# Minibinder mutations against a Pelagibius ASCH domain-containing protein

An arginine stood out among the alanines and valine of a helix near the N-terminus of the target, an ASCH domain-containing protein from Pelagibius. The rest of the site was largely loops mixing valines with acidic residues. All structures and outcomes here were computed, and none was measured in an experiment.

Target sequence: MSEAAEVAAYRVRMKADLGLEADTVVEAFRFGDSPDLADQLVELVVSGPKRATVGWIADAELDGEVLAEVGDHFIVLDGAGRPRCTIRVTETRRGSLLSADEAFAWDEGEGDRTLAWWLDGHREFFARRSVEIGLPFDEAESELLFERFEVVHRAG

Starting binder, 86 residues: VAFEDLSPEEQERQRRELAPIRREQLIQDRFVVSYGAVQEREFGGPPPPDAEEKFDAAFERYRALGGASDDEAYAIAREVAESAQR

This is the structural model for those sequences.
């Protein structure tokens, strides 16, 4: 099946299994900025401790993306674009990179799960995004969307 | 921030931005449901293993129709399923 067909088939199944209305919008996305990173991060969700994520609001708005809200469902894709699971957003807040705390770093579940590791990794990530989209990133001022989520359905 | 905590203007903007996404998802999902129904009702089981390319082509053809009726979706799905049985 093509990527679009495979995602649609999974969306129909997950909606039926979860009792969601047929017209509920469920978008699909990949974590990270490369197929290899998407594979690594979705595996942390499916098999590991990853239950949070953070995104740059200006980046999302440039792409025309609708920002996540509490109660939203998302299909998480691997690096090849195949559906792996469905998450439900349980918490959102806006803040700068420097507003992150130890509890959020732990819940995001990446690396050694410390705030120091989290800050170093995300400084590097947003520096890459800044170059790619031509928008300056300021760790004290740029507005991020912090999200927590639960895994509510698995594709496999 | 929950949707219900947004201002009325922000709620309406989000609804407006989601409408084309909802439409596209309903189109895709209708074909998937129709194809499954054809296979079950008329052929008594899952599609043959080598039907995948014909399904993909029909899925894209159905999307290009832009919101065809349930009857049209079923008819296209049946055509593909009959072709795959040969």
């Amino acid at each position: 099946m093509s990527e679009a067909a495979e995602v649609a088939a999974y969306r129909v199944r997950m909606k039926a299994d979860l009792g969601l209305e047929a017209d509920t919008v469920v978008e699909a996305f990949r974590f990270g900025d490369s197929p290899d990173l998407a594979d690594q991060l979705v595996e942390l969700v499916v098999s590991g401790p990853k239950r949070a994520t953070v995104g740059w609001i200006a980046d999302a708005e440039l792409d025309g993306e609708v920002l996540a809200e509490v109660g939203d469902h998302f299909i998480v894709l691997d690096g090849a674009g195949r559906p792996r699971c469905t998450i439900r957003v349980t918490e959102t807040r806006r803040g700068s990179l420097l507003s992150a705390d130890e509890a959020f770093a732990w819940d995001e579940g990446e690396g050694d799960r410390t705030l120091a590791w989290w800050l170093d990794g995300h400084r590097e990530f947003f520096a890459r995004r800044s170059v790619e989209i031509g928008l300056p990133f300021d760790e004290a001022e740029s507005e991020l969307l912090f999200e927590r989520f639960e895994v509510v359905h698995r594709a496999g | 921030v929950a949707f219900e905590d947004l201002s009325p203007e922000e709620q309406e903007r989000q609804r407006r931005e989601l409408a084309p996404i909802r439409r596209e998802q309903l189109i895709q999902d209708r074909f998937v449901v129709s194809y499954g129904a054809v296979q079950e009702r008329e052929f008594g089981g899952p599609p043959p293993p080598d039907a995948e390319e014909k399904f993909d082509a029909a899925f894209e053809r159905y999307r290009a129709l832009g919101g065809a009726s349930d009857d049209e979706a079923y008819a296209i799905a049946r055509e593909v399923a009959e072709s795959a049985q040969r």

Each round mutated the parent, meaning the best binder up to that point.

## 1. Gln25Glu

Gln25, on the binder's first helix, lay against target Arg11 and Val25 and hydrogen-bonded to the Val26 backbone. With Gln25Glu, predicted target engagement fell far below the parent's, and the mutation was dropped. The variant could not be placed reliably, so no contacts explained the loss. A charge near both target Arg11 and Glu27 may be sensitive to exactly how the helix sits.

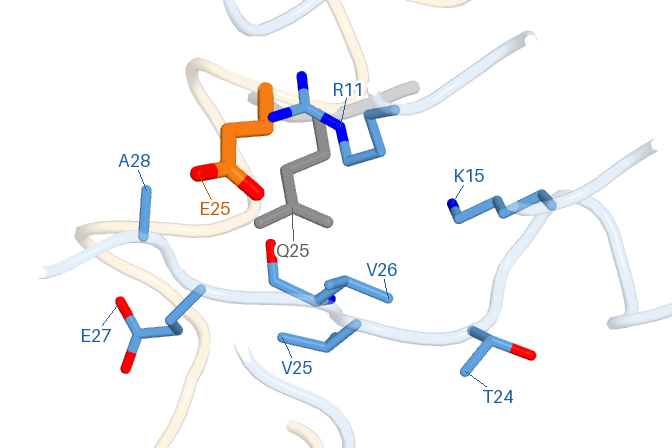
Gln25Glu overlaid on the parent's pose near target Arg11, Val25 and Val26, with the old side chain gray, the new one orange and target residues blue. In every panel, a dashed line is a polar contact in that particular model; the description keeps to bonds found in a majority of the models.

## 2. Glu17Ile

Glu17, on the binder's first helix, only grazed target Val66. Applied to the parent, Glu17Ile was predicted to favor binding, and it was kept. Ile17 packed against that valine, as did binder Gln14. A branched hydrocarbon probably suited this nonpolar spot better than a carboxylate.

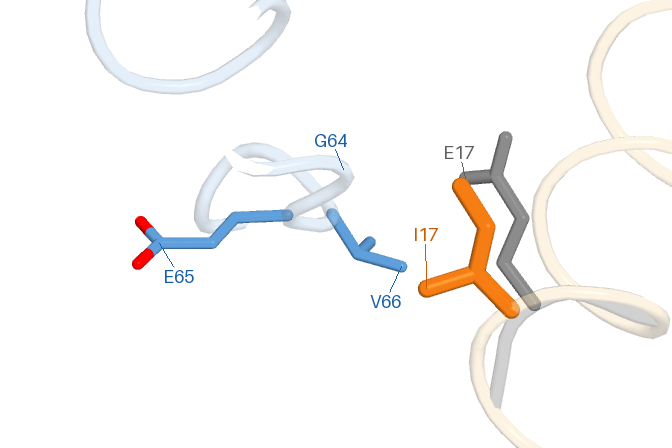
Glu17Ile beside target Gly64, Glu65 and Val66.

## 3. Gln25Glu

In the Ile17 parent, Gln25 still met target Arg11, Val25 and the Val26 backbone. Gln25Glu was flagged in the prediction as probably far looser, and the parent stayed. Again no dependable bound arrangement emerged, leaving the cause open.

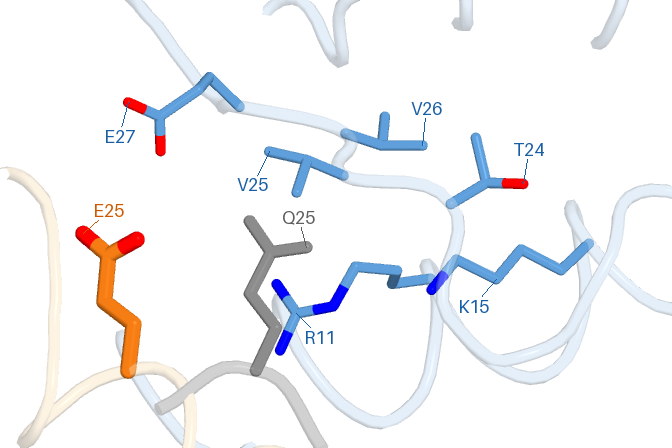
Gln25Glu overlaid on the parent's pose near target Arg11, Val25, Val26 and Glu27.

## 4. Phe3Glu/Gln25Glu/Gln28Glu/Phe59Trp

Binder loop residue Phe3 made a backbone hydrogen bond to target Glu69. Binder Gln25 and Gln28 both contacted target Arg11, while Phe59, on the second helix, covered target Ala4, Ala5 and Ala8. The set seemed to hurt predicted binding badly and was discarded. The variant had no convincing placement. Added negative charge or the larger ring could have contributed, but neither was isolated.

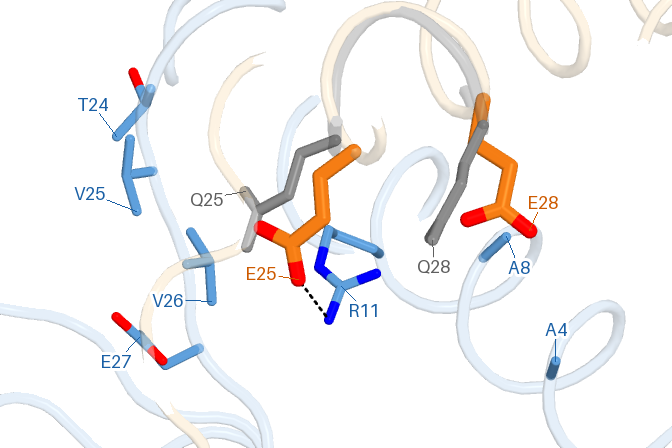
Gln25Glu and Gln28Glu with target Ala8, Arg11, Val25 and Glu27.

## 5. Val33Leu

Val33, on the binder's first helix, rested on target Val12. Val33Leu reduced modelled engagement relative to the parent and was not kept. Leucine touched the same valine, so the contacts did not explain the difference. The shorter side chain may simply have fitted better.

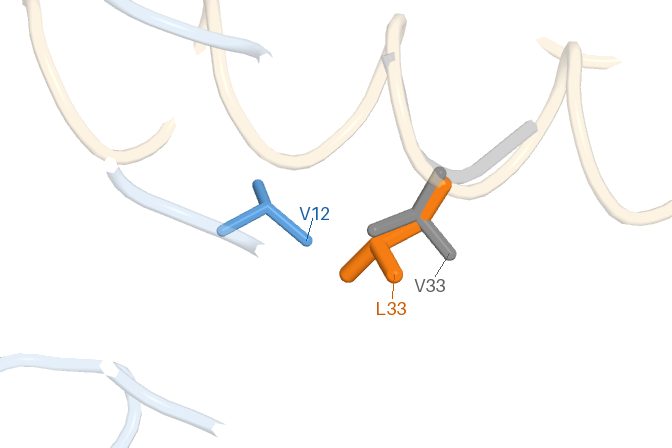
Val33Leu next to target Val12.

## 6. Leu6Phe/Arg13Tyr/Gln14Arg/Arg22Gly

Binder loop residue Leu6 brushed target Glu69. On the first helix, Arg13 skimmed target Glu61 and Glu65, Gln14 touched target Val66 and hydrogen-bonded to Glu69, and Arg22 lay across target Asp23 and Val25, bonding to the Asp23 backbone.

Applied together, the mutations strongly disfavored predicted binding, and the parent stayed. No trustworthy complex formed. Glycine would remove the Arg22 side chain and could loosen the helix, although the blame could not be assigned to one mutation.

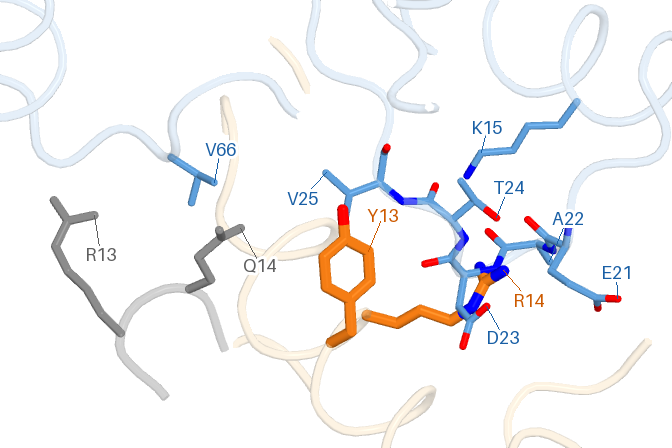
Gln14Arg and Arg13Tyr overlaid on the parent's pose, with target Asp23, Val25 and Val66.

## 7. Arg63Val

Arg63, on the binder's second helix, had no lasting contact with the target. Arg63Val was predicted to bind more tightly than the parent and was carried forward. Valine made no steady contact either, so the interface offered no explanation, and any benefit was presumably indirect.

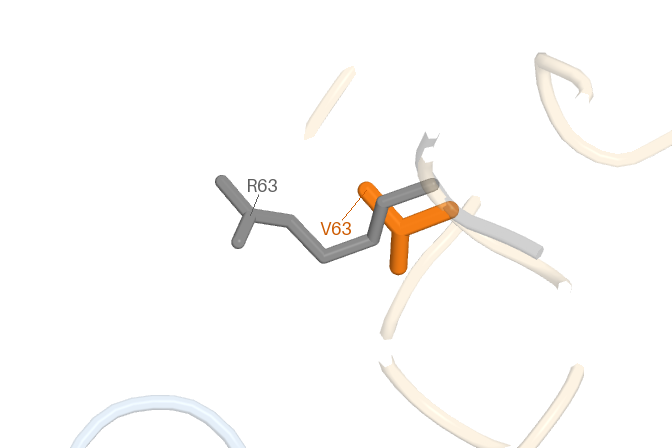
Arg63Val, with no target residue near enough to draw.

## 8. Gln14Arg/Gln25Glu/Tyr35Trp/Pro47Leu

Binder Gln14 leaned on target Val66, and Gln25 met target Arg11, Val25 and the Val26 backbone. Binder Tyr35, on the first helix, and Pro47, in a loop, had no steady target partners. The combination seemed to help computed binding and became the parent.

Arg14 packed against target Val66 and Glu69, hydrogen-bonded to the Leu67 backbone and formed a salt bridge with Asp72. Binder Glu25 kept the glutamine's contacts, adding a salt bridge to target Arg11 and packing against Val26. Binder Leu6 settled onto target Glu69, while Trp35 and Leu47 stayed unengaged.

The new charge pairs plausibly helped, but no single mutation could be credited. Gln25Glu alone had twice been strongly unfavorable, so its effect apparently depended on the accompanying changes.

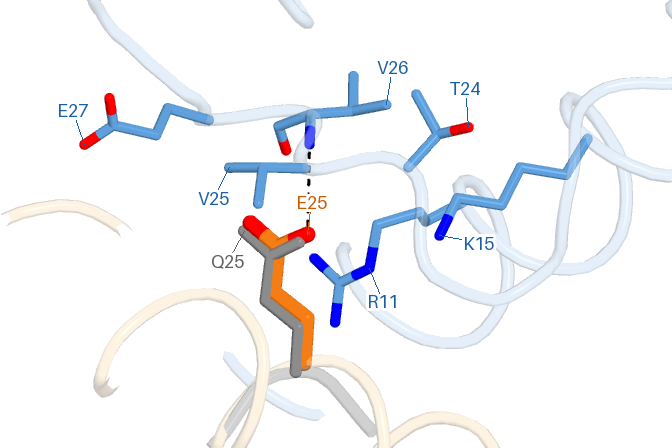
Gln25Glu with target Arg11, Lys15, Val25 and Val26.

## 9. Phe59Met

Binder Phe59 spanned Ala4, Ala5 and Ala8 on the target helix. Phe59Met lowered predicted engagement, and the parent was retained. Methionine reached only target Ala5, although binder Asp56 gained a hydrogen bond to target Ser2. A broad ring probably covered the shallow alanine surface better than a slender, flexible chain.

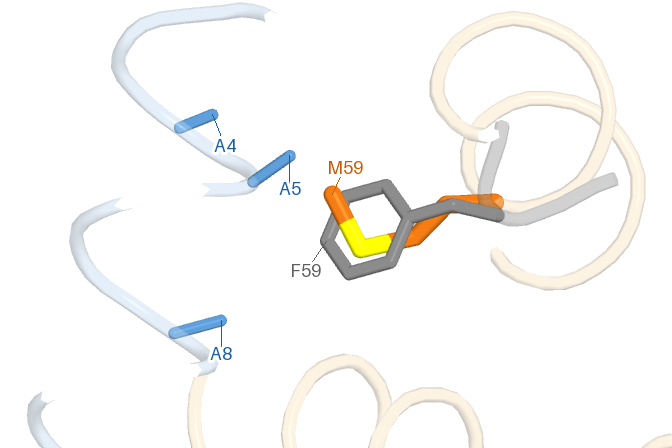
Phe59Met facing target Ala4, Ala5 and Ala8.

## 10. Arg13Leu

In this parent, Arg13 hydrogen-bonded to the backbone of target Glu65. Arg13Leu was roughly neutral for predicted binding and was not adopted. Leucine held no steady contact, suggesting that the lost bond had contributed little.

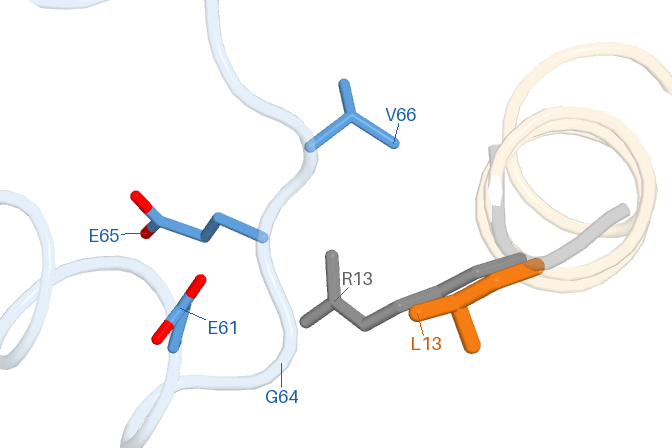
Arg13Leu near target Glu61, Glu65 and Val66.

## 11. Asp29Tyr

Asp29, on the binder's first helix, formed salt bridges with target Arg11 and Lys15 and touched Val12. Asp29Tyr was flagged as probably far looser than the parent in the prediction and was rejected. The variant found no reliable seat. Tyrosine likely cost the charge pairing while pushing a bulky ring toward the target helix.

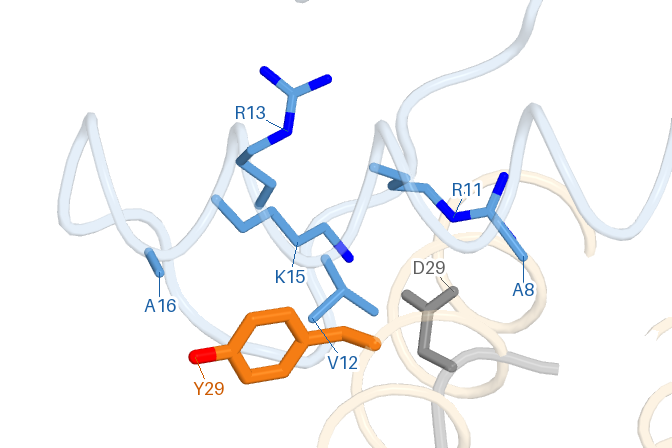
Asp29Tyr overlaid on the parent's pose near target Arg11, Val12 and Lys15.

## 12. Arg14Lys

Binder Arg14 contacted target Val66, Glu69, Asp72 and the Leu67 backbone. Arg14Lys seemed to matter little for modelled binding, so arginine stayed. Lysine lost the backbone bond but kept the packing and the salt bridge to target Asp72, adding another to Glu69. A long, positive side chain appeared to be the useful feature.

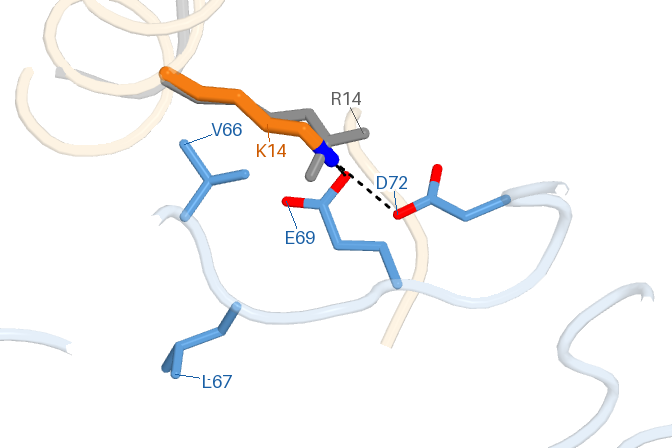
Arg14Lys among target Val66, Leu67, Glu69 and Asp72.

## 13. Asp56Leu

Asp56, on the binder's second helix, sat against target Met1 and Ser2 and hydrogen-bonded to the Ser2 backbone. Asp56Leu sharply reduced predicted engagement and was dropped. No bound position could be assigned with confidence. Leucine's side chain cannot accept a hydrogen bond, which may have released the target's N-terminus.

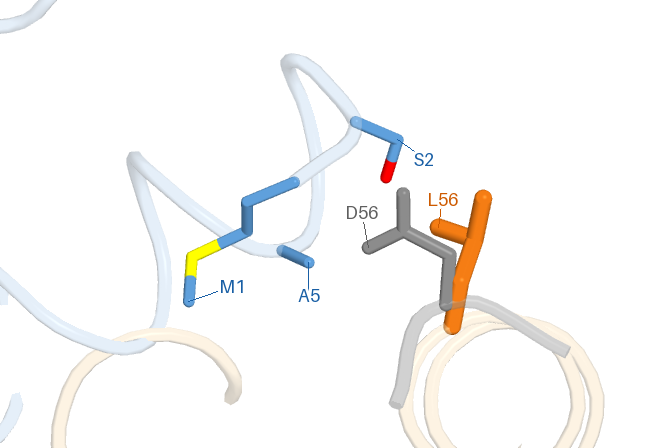
Asp56Leu overlaid on the parent's pose near target Met1, Ser2 and Ala5.

## 14. Glu10Leu

Glu10, on the binder's first helix, scarcely reached target Arg94. Applied to the parent, Glu10Leu left expected binding about the same and was not kept. Leucine had no stable partner, and binder Arg13 lost its bond to the target Glu65 backbone. Both contacts were probably peripheral, consistent with round 10.

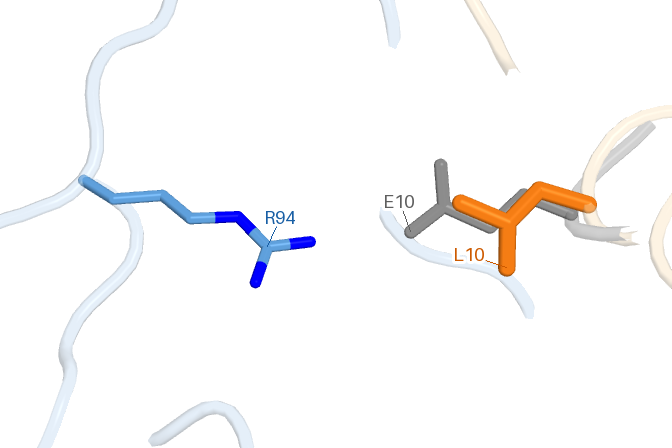
Glu10Leu near target Arg94.

## 15. Arg14Pro

Binder Arg14 still lay against target Val66 and Glu69, bonded to the Leu67 backbone and paired with Asp72. Arg14Pro was predicted to bind far more loosely, and the parent stood. The complex had no dependable arrangement. Proline removed the charge shared by arginine and lysine and probably distorted the first helix as well.

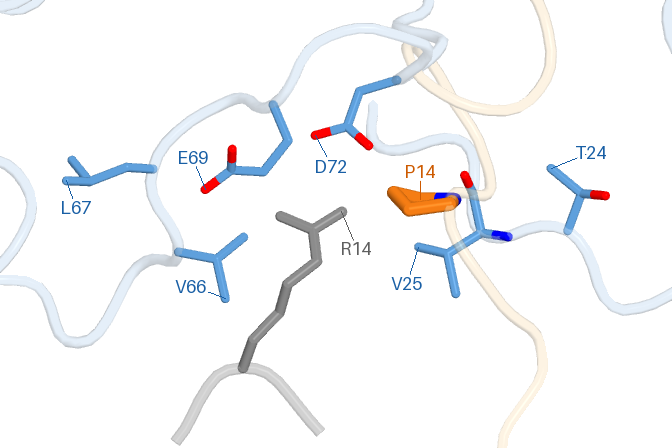
Arg14Pro overlaid on the parent's pose near target Val66, Leu67, Glu69 and Asp72.

## The final design and what the target favored

The best design came from round 8 and was predicted to be far better than the start. It carried Gln14Arg/Glu17Ile/Gln25Glu/Tyr35Trp/Pro47Leu/Arg63Val.

Final sequence: VAFEDLSPEEQERRRRILAPIRREELIQDRFVVSWGAVQEREFGGPLPPDAEEKFDAAFERYVALGGASDDEAYAIAREVAESAQR

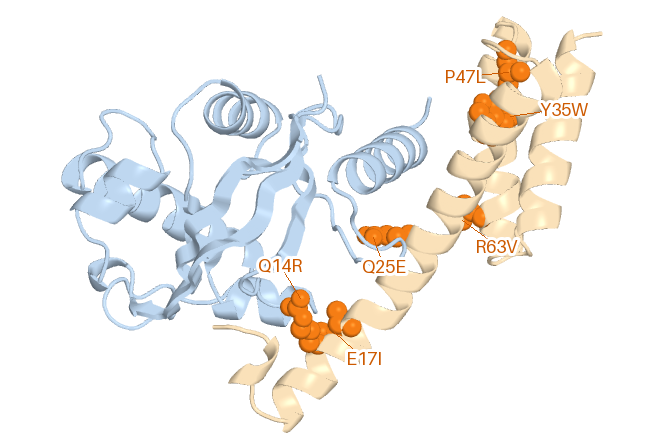
The whole final complex, with the target pale blue, the binder pale orange and side chains that differ from the start as orange spheres.

The predictions favored complementary charges along the binder's first helix: aspartate at position 29 for target Arg11 and Lys15, and arginine or lysine at 14 for target Asp72. Glutamate at 25 also paired with target Arg11, but was accepted only alongside Gln14Arg/Tyr35Trp/Pro47Leu; otherwise glutamine was safer. Binder Arg22 and Gln28 hydrogen-bonded to the target Asp23 backbone and Arg11 respectively, though neither was tested alone.

On nonpolar patches, the predictions preferred isoleucine at binder position 17 against target Val66, compact valine at 33 against target Val12, and phenylalanine at 59 over the target's alanines. Aspartate at binder position 56 supplied a hydrogen-bond acceptor for the target's N-terminus. Valine at 63 was favored without steady contact, while positions 10 and 13 tolerated leucine.

The binder changes they advised against were proline at 14, tyrosine at 29, leucine at 33 or 56, and methionine in place of the ring at 59.